Side-chain swaps in a minibinder against a colicin D immunity domain protein

The surface covered by the binder was a largely helical, acidic face of the colicin D immunity protein domain-containing protein from Betaproteobacteria. Aspartates ran across its middle, with a phenylalanine, a lysine and a short loop to one side and a patch of leucine and aromatic residues to the other. All structures and outcomes described here came from computer assessment of the interface, and none was measured in the laboratory.

Target sequence: MSNAAVEYGLLLKKFLDGAISVDEFRVTYFDRFKNEGRLNEPLFNLLDELFGDVDSFTTDQELLDENPEFYLDEKGLREKVQNVANRLSVLIYFENSK

Starting binder, 80 residues: MSPLLQELVARAEEFYGENREAIEALIRRAKAKGRGANKVAVLLKKPFRKKYDKLYFKLRGDPRADDILTAVFVEVFNQV

Predicted starting complex, target first:
Amino acid sequence: MSNAAVEYGLLLKKFLDGAISVDEFRVTYFDRFKNEGRLNEPLFNLLDELFGDVDSFTTDQELLDENPEFYLDEKGLREKVQNVANRLSVLIYFENSK
Amino acid sequence: MSPLLQELVARAEEFYGENREAIEALIRRAKAKGRGANKVAVLLKKPFRKKYDKLYFKLRGDPRADDILTAVFVEVFNQV
Repeated sequence: MSNAAVEYGLLLKKFLDGAISVDEFRVTYFDRFKNEGRLNEPLFNLLDELFGDVDSFTTDQELLDENPEFYLDEKGLREKVQNVANRLSVLIYFENSK
Repeated sequence: MSPLLQELVARAEEFYGENREAIEALIRRAKAKGRGANKVAVLLKKPFRKKYDKLYFKLRGDPRADDILTAVFVEVFNQV
């Protein structure tokens, strides 16, 4: 049984609610996910997708202007995090509905 | 270095070789604009991780995977 997915859900909620800054979220997320060995494959793939989005965050407007499909500003990152949080809740629900 | 990390390096080199013209063009454009290697490595890592998601899942929980992948693409950047 993995509480790891619930812990990610709580972390994402803290960020979405504004309780932690983007920089705090990024550092915490990178550290947590790089060391996370207990996820099943669907949860891993979802959270690995998010890792790539967090890695793509930048405050450099030139990068954002040149590669808008790839780099994310804070608004874009928050939209990605909200989407992942919704999908994560669904996966947690299925694990708990057995 | 573990066999899975050795495979990661091999796949990253293969990814570069399969996409050489596009990646080198990206790097030359980035260098012309004064961009650093780590910013370009991010551009390469995302599609790589998607293509080799099964390998990356096998490496879950090993923080060296992202470090090594970054290092390979930084080296590619530096050699172009």

In the starting model, binder Lys45, Lys46 and Arg49 on helix 2 formed salt bridges with target Asp55, Asp53 and Asp48, respectively. Binder Lys33 and Arg35 reached the glutamates near target Leu63, while binder Leu43 lay against target Phe70 and Tyr71. On the other side, binder helix 3 and the following loop covered target Phe44, and helix 4 met target Lys34. Each variant was made from and compared with the reference, meaning the best design up to that point, initially the starting binder.

The variant F57L/R60Y/P63I/D66I ranked far lower than the reference. Before the swaps, binder Phe57 and Arg60 both rested on target Phe44, and binder Pro63 and Asp66 met target Lys34, the aspartate through a salt bridge. The variant could not be placed reliably on the target, so its contacts were unknown. Losing an aromatic ring and a charge pair may have hurt, but no single swap could be blamed.

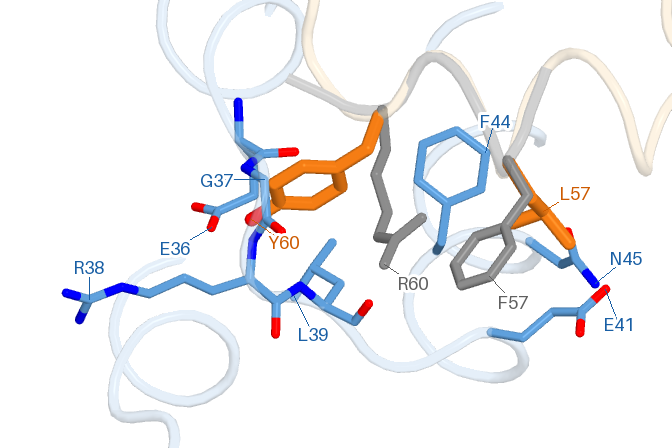
R60Y and F57L laid onto the reference pose near target Gly37, Glu41 and Phe44, with old side chains gray, new ones orange and target residues blue. Each close-up shows one of several predicted models, with close polar atoms joined by dashes; the text goes by what most predictions agree on, which may be fewer bonds.

R60M scored below the reference. Arg60, in the binder loop after helix 3, had leaned on target Phe44, whereas the methionine found no lasting contact and the binder took up a different pose. A flexible hydrophobic chain was apparently no substitute for arginine, whose flat charged tip can interact well with an aromatic ring.

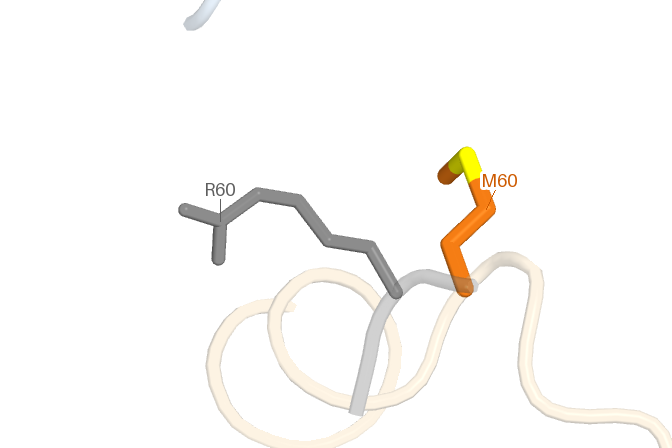
R60M with the old binder laid onto the new pose and no target residue near enough to be drawn.

R35A/K39L/D53L/F57Y was a much poorer predicted binder. In the reference, binder Arg35 paired with target Glu62 and Glu66, binder Lys39 lay on target Leu63, and binder Phe57 covered target Asn40, Glu41 and Phe44. The binder's Asp53 only grazed target Asn45. No trustworthy pose emerged for the variant. Removing the arginine's charge was one plausible cause, though its effect could not be separated from the others.

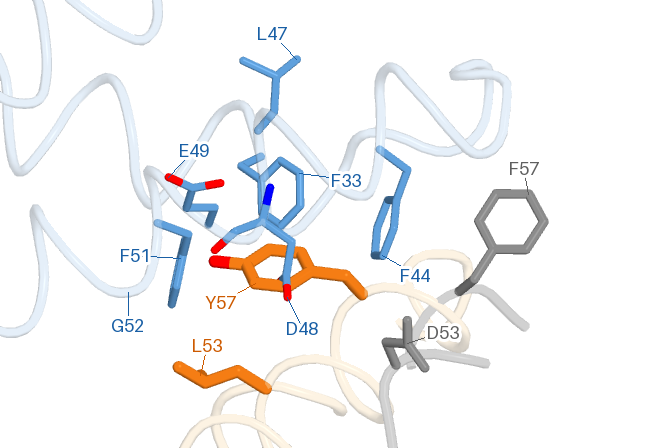
F57Y and D53L laid onto the reference pose, with target Phe33, Phe44, Asp48 and Phe51 among the residues drawn.

With D67Q alone, the design ranked far lower. Asp67 on binder helix 4 had formed a salt bridge with target Lys34, and with glutamine there the model settled on no dependable arrangement. Glutamine can form hydrogen bonds but has no charge, which suggested that the starting design relied on negative charge beside this lysine.

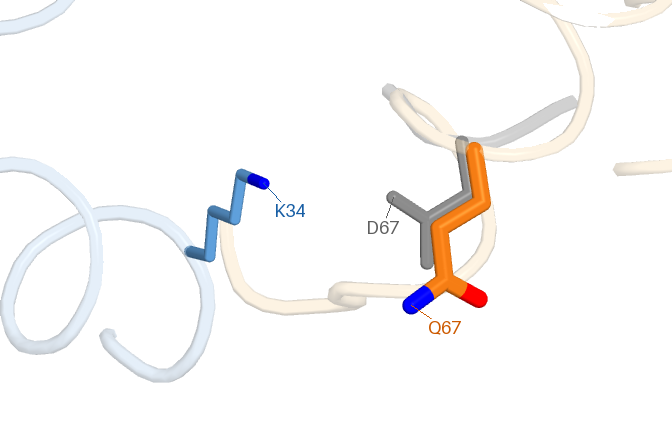
D67Q laid onto the reference pose beside target Lys34.

K39V/R49N/D53T/Y56N scored far below the reference. The swaps removed binder Arg49, which had paired with target Asp48 and lain against Phe51, and shortened the side chain facing target Leu63. Binder Asp53 and Tyr56 had made only marginal contact. The variant's placement was too uncertain to read, so the loss of a central salt bridge remained only a possible explanation.

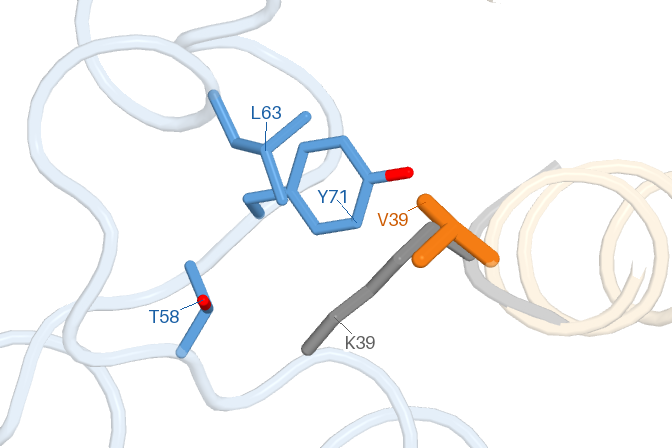
K39V laid onto the reference pose near target Thr58, Leu63 and Tyr71.

G61S gave a poorer predicted binder. The backbone of Gly61, in the binder loop between helices 3 and 4, had been hydrogen bonded to the backbone of target Glu36. Serine lost that bond and touched target Gly37 instead. Glycine permits backbone angles and close approaches that are difficult for other residues, and the bond may have depended on this.

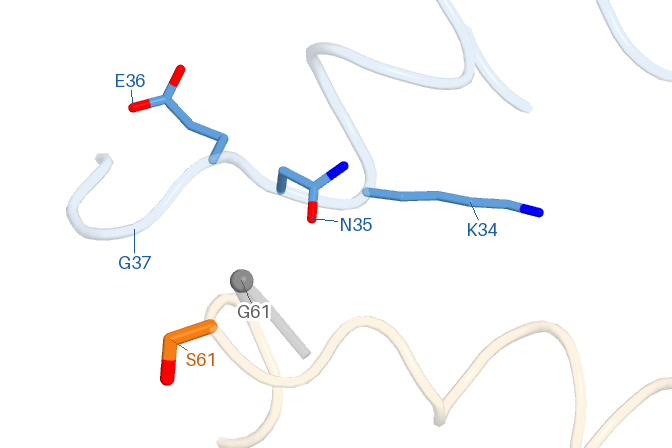
G61S with target Lys34, Asn35, Glu36 and Gly37.

The single swap R60Y ranked far below the reference. Where binder Arg60 had rested on target Phe44, the tyrosine variant yielded no reliable pose. An aromatic ring might seem a natural partner for phenylalanine, but the loop may have needed arginine's charge or flexibility. This swap had also been part of the first variant, and it was enough for a large drop without the others.

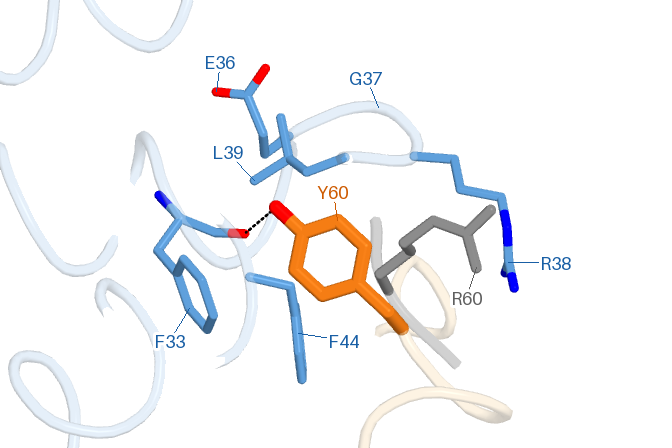
R60Y with target Phe33, Phe44 and the stretch from Glu36 to Leu39.

V42R was a far poorer predicted binder than the reference. Val42 on binder helix 2 had sat against target Asp55 and Ser56, and the variant could not be positioned with any certainty. Although arginine would complement the nearby acid, target Asp55 already had a partner in binder Lys45, and there was probably too little room for so long a side chain.

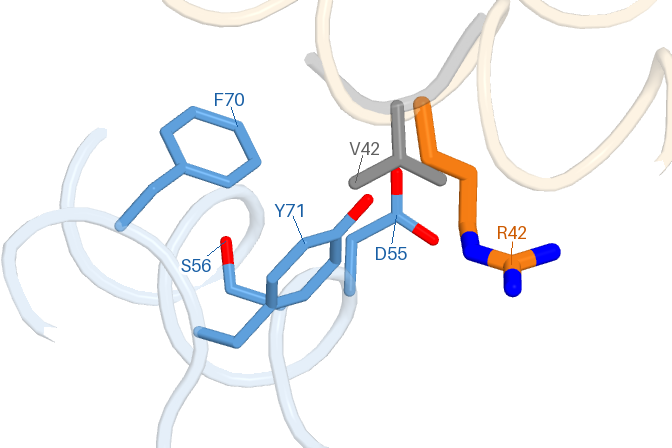
V42R laid onto the reference pose among target Asp55, Ser56, Phe70 and Tyr71.

G61D scored far below the reference. It replaced the binder glycine whose backbone bonded to target Glu36, and no credible complex was obtained. As with serine, adding a side chain probably disturbed the close approach of the two loops. A negative charge near the target glutamate may have accounted for the larger penalty.

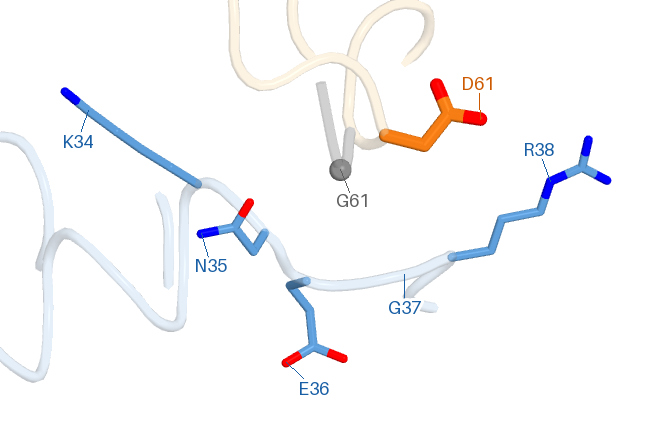
G61D beside the target segment from Lys34 to Arg38.

The R60Q variant ranked lower. Binder Gln60 kept the contact with target Phe44, also reached Arg38 and Leu39, and hydrogen bonded to the Leu39 backbone. Elsewhere, however, binder Gly61 lost its backbone bond to target Glu36, and binder Asp66 lost both its packing and its salt bridge with target Lys34. The local gains seemed to come at the expense of more valuable neighboring interactions.

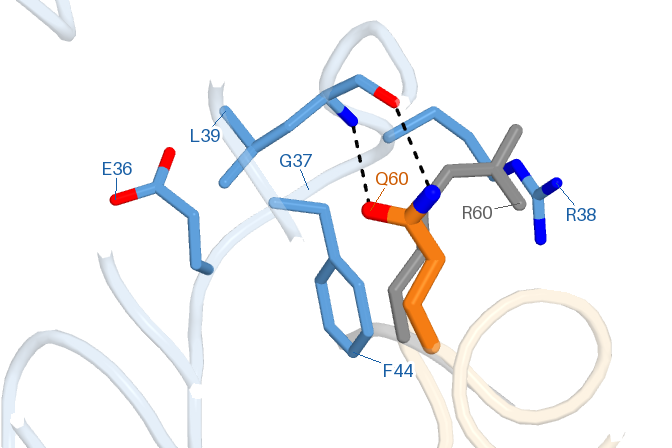
R60Q with target Glu36, Gly37, Arg38, Leu39 and Phe44.

Y56M ranked far higher and became the reference. Tyr56 on binder helix 3 had only brushed target Phe44 and Asp48, whereas methionine packed against Phe44. Its flexible, nonpolar chain could probably adapt to the ring in a way that the rigid tyrosine could not. Because this was the only swap, the gain belonged to it.

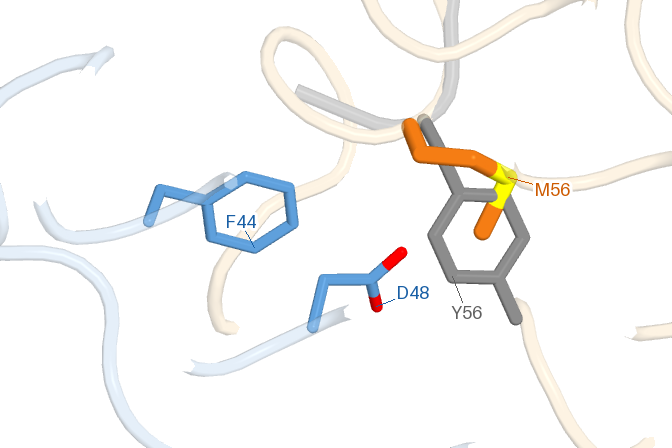
Y56M beside target Phe44 and Asp48.

Adding L43Q gave a better predicted binder, and the swap was carried forward with Met56. Like the leucine before it, Gln43 on binder helix 2 lay against target Phe70 and Tyr71, but it also hydrogen bonded to Tyr71. Binder Val42 lost its contact with target Ser56, and binder Asp66 was no longer close to the like charge of target Asp55. The likeliest benefit was a polar bond added without giving up the packing on the rings.

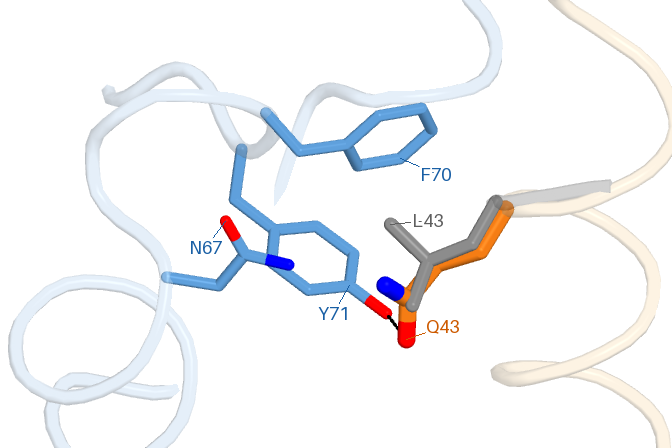
L43Q with target Asn67, Phe70 and Tyr71.

E13K/R29K/K39P/D53K scored above the reference, and all four swaps were kept. Binder positions 13 and 29 on helix 1 had no persistent target contact before or after, and binder position 53 still only skimmed target Phe44 and Asn45. Binder Pro39 preserved the lysine's contact with target Leu63 and its backbone hydrogen bond to Tyr71. Binder Arg35 regained a salt bridge to target Glu62 that had been present at the start. Proline may have steadied the beginning of helix 2, or shedding acidic residues may have suited the acidic target, but the variant did not distinguish these ideas.

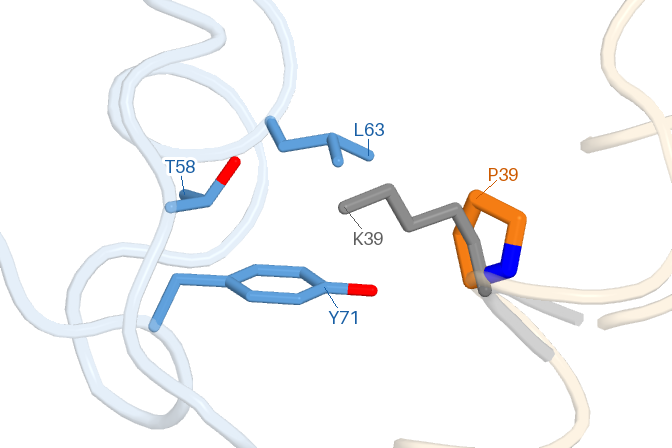
K39P near target Thr58, Leu63 and Tyr71.

K54S ranked about level with the reference and was not adopted. Lys54 on binder helix 3 had lain against target Glu41 and formed a salt bridge with it, while serine scarcely reached that residue. The pair apparently contributed little, as is common for salt bridges at the water-exposed edge of an interface.

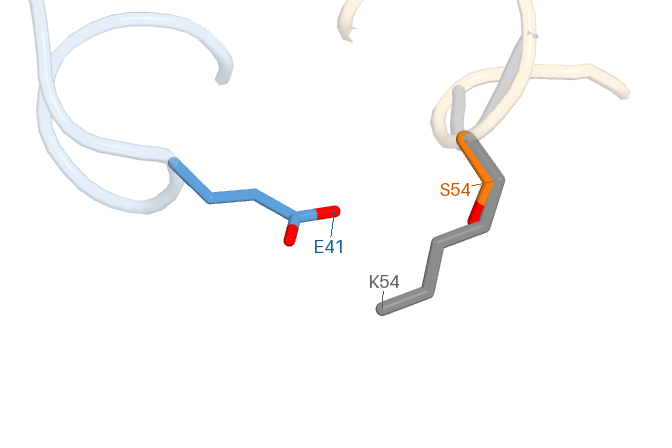
K54S beside target Glu41.

K33H/R35A/P63R/D66A was a poorer predicted binder. Binder His33 still touched target Glu66 but without the salt bridge, and Ala35 gave up the arginine's contacts with target Glu62, Leu63 and Glu66. Binder Ala66 touched target Lys34 but lost the charge pair and the contact with Phe51. Binder Arg63 gained a salt bridge to target Asp31 and a backbone bond to Lys34, while bringing positive charge close to that lysine. Among the changes elsewhere, binder Asp67 paired with target Lys34 again. The lost charge pairs may have outweighed the new ones, though no swap was tested separately.

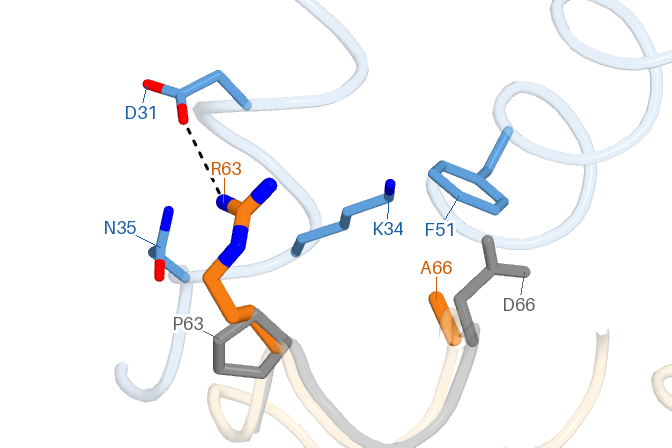
P63R and D66A with target Asp31, Lys34, Asn35 and Phe51.

The reversal K13E scored about the same as the reference, so Lys13 stayed. Neither residue at this position on binder helix 1 held a contact with the target. The result suggested that E13K had contributed little to the gain of the four-swap variant that introduced it.

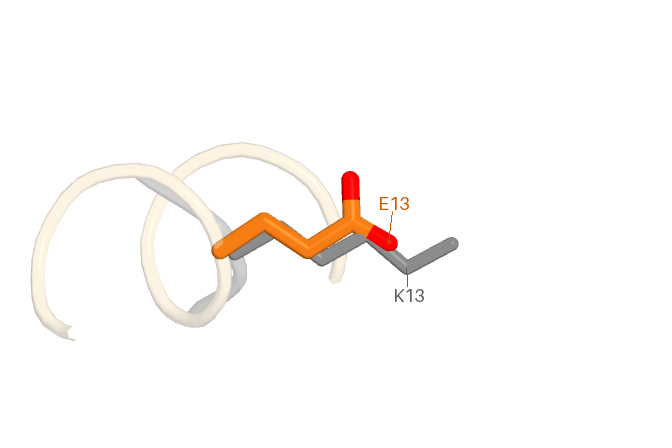
K13E, with no target residue near enough to be drawn.

R35I/M56V/F57Y/D66W ranked lower than the reference. Binder Ile35 kept the contact with target Leu63 but lost the salt bridges to Glu62 and Glu66. Binder Trp66 lay on target Lys34 without pairing with its charge or reaching Phe51. Binder Val56 still met target Phe44, and binder Tyr57 retained the phenylalanine's contacts while adding hydrogen bonds to the backbone of target Leu39 and Glu41. Binder Gln43 also gained a bond to target Asn67. The added hydrogen bonds apparently did not make up for the lost charges or the shorter side chain at 56, but the individual effects were unresolved.

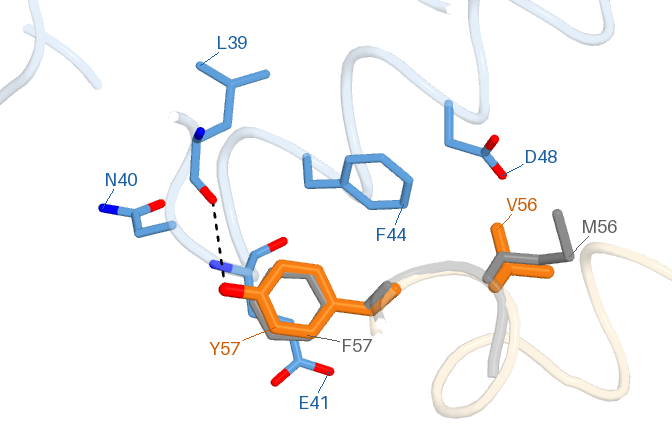
F57Y and M56V with target Leu39, Asn40, Glu41, Phe44 and Asp48.

R60Y, now made on the current reference, scored below it. Binder Tyr60 kept the arginine's contact with target Phe44, spread onto Glu36, Gly37 and Leu39, and hydrogen bonded to the backbone of Gly37 and Leu39. Binder Lys33 and Arg35 also gained interactions with target Glu62. These contacts did not explain the drop, although it agreed with every other replacement of Arg60.

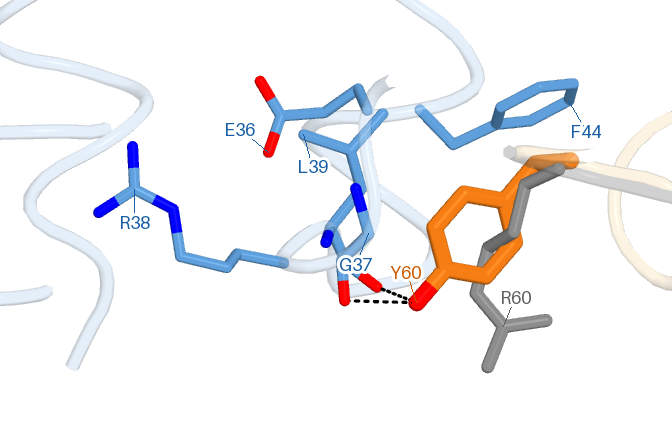
R60Y with target Glu36, Gly37, Arg38, Leu39 and Phe44.

The best design overall carried E13K/R29K/K39P/L43Q/D53K/Y56M. It ranked far higher than the starting binder, and its interface was predicted with confidence.

Final sequence: MSPLLQELVARAKEFYGENREAIEALIRKAKAKGRGANPVAVQLKKPFRKKYKKLMFKLRGDPRADDILTAVFVEVFNQV

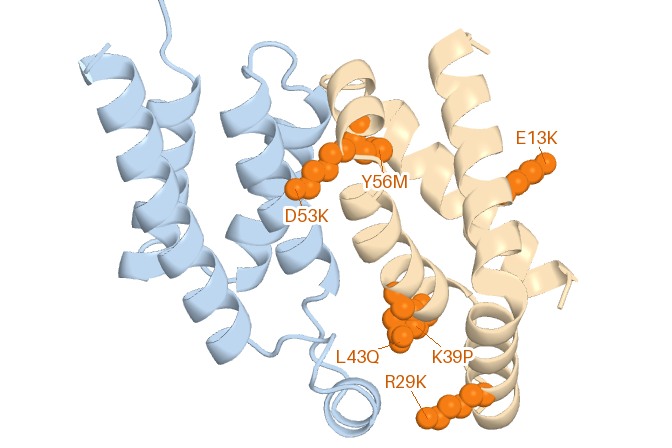
The whole final complex, with the target pale blue, the binder pale orange and the side chains that differ from the start shown as orange spheres.

The predictions favored a binder that fitted both aromatic patches of the target and matched the charges around them. At target Phe44, they preferred a flexible hydrophobic methionine at binder position 56, alongside Phe57 and Arg60, with glycine at 61 for the backbone bond to target Glu36. At target Phe70 and Tyr71, they preferred a glutamine at binder position 43 that could both pack and hydrogen bond, next to a compact Val42, with proline accepted at 39. The best design also kept basic residues at binder positions 33, 35, 45, 46 and 49 opposite the target's acids, and Asp66 opposite target Lys34, although support for these came only from modelled contacts and combined swaps. Binder Asp67 mattered in the starting design, even though its salt bridge was absent from the final model, while positions 13 and 54 tolerated the changes tried.

The predictions disfavored replacing binder Arg60, adding a side chain at 61, putting a bulky arginine at 42 and neutralizing Asp67, as well as combinations that stripped the charge from 35, 49 or 66. Extra contacts at a swapped residue were not enough to make a better predicted binder, particularly when established interactions nearby were lost.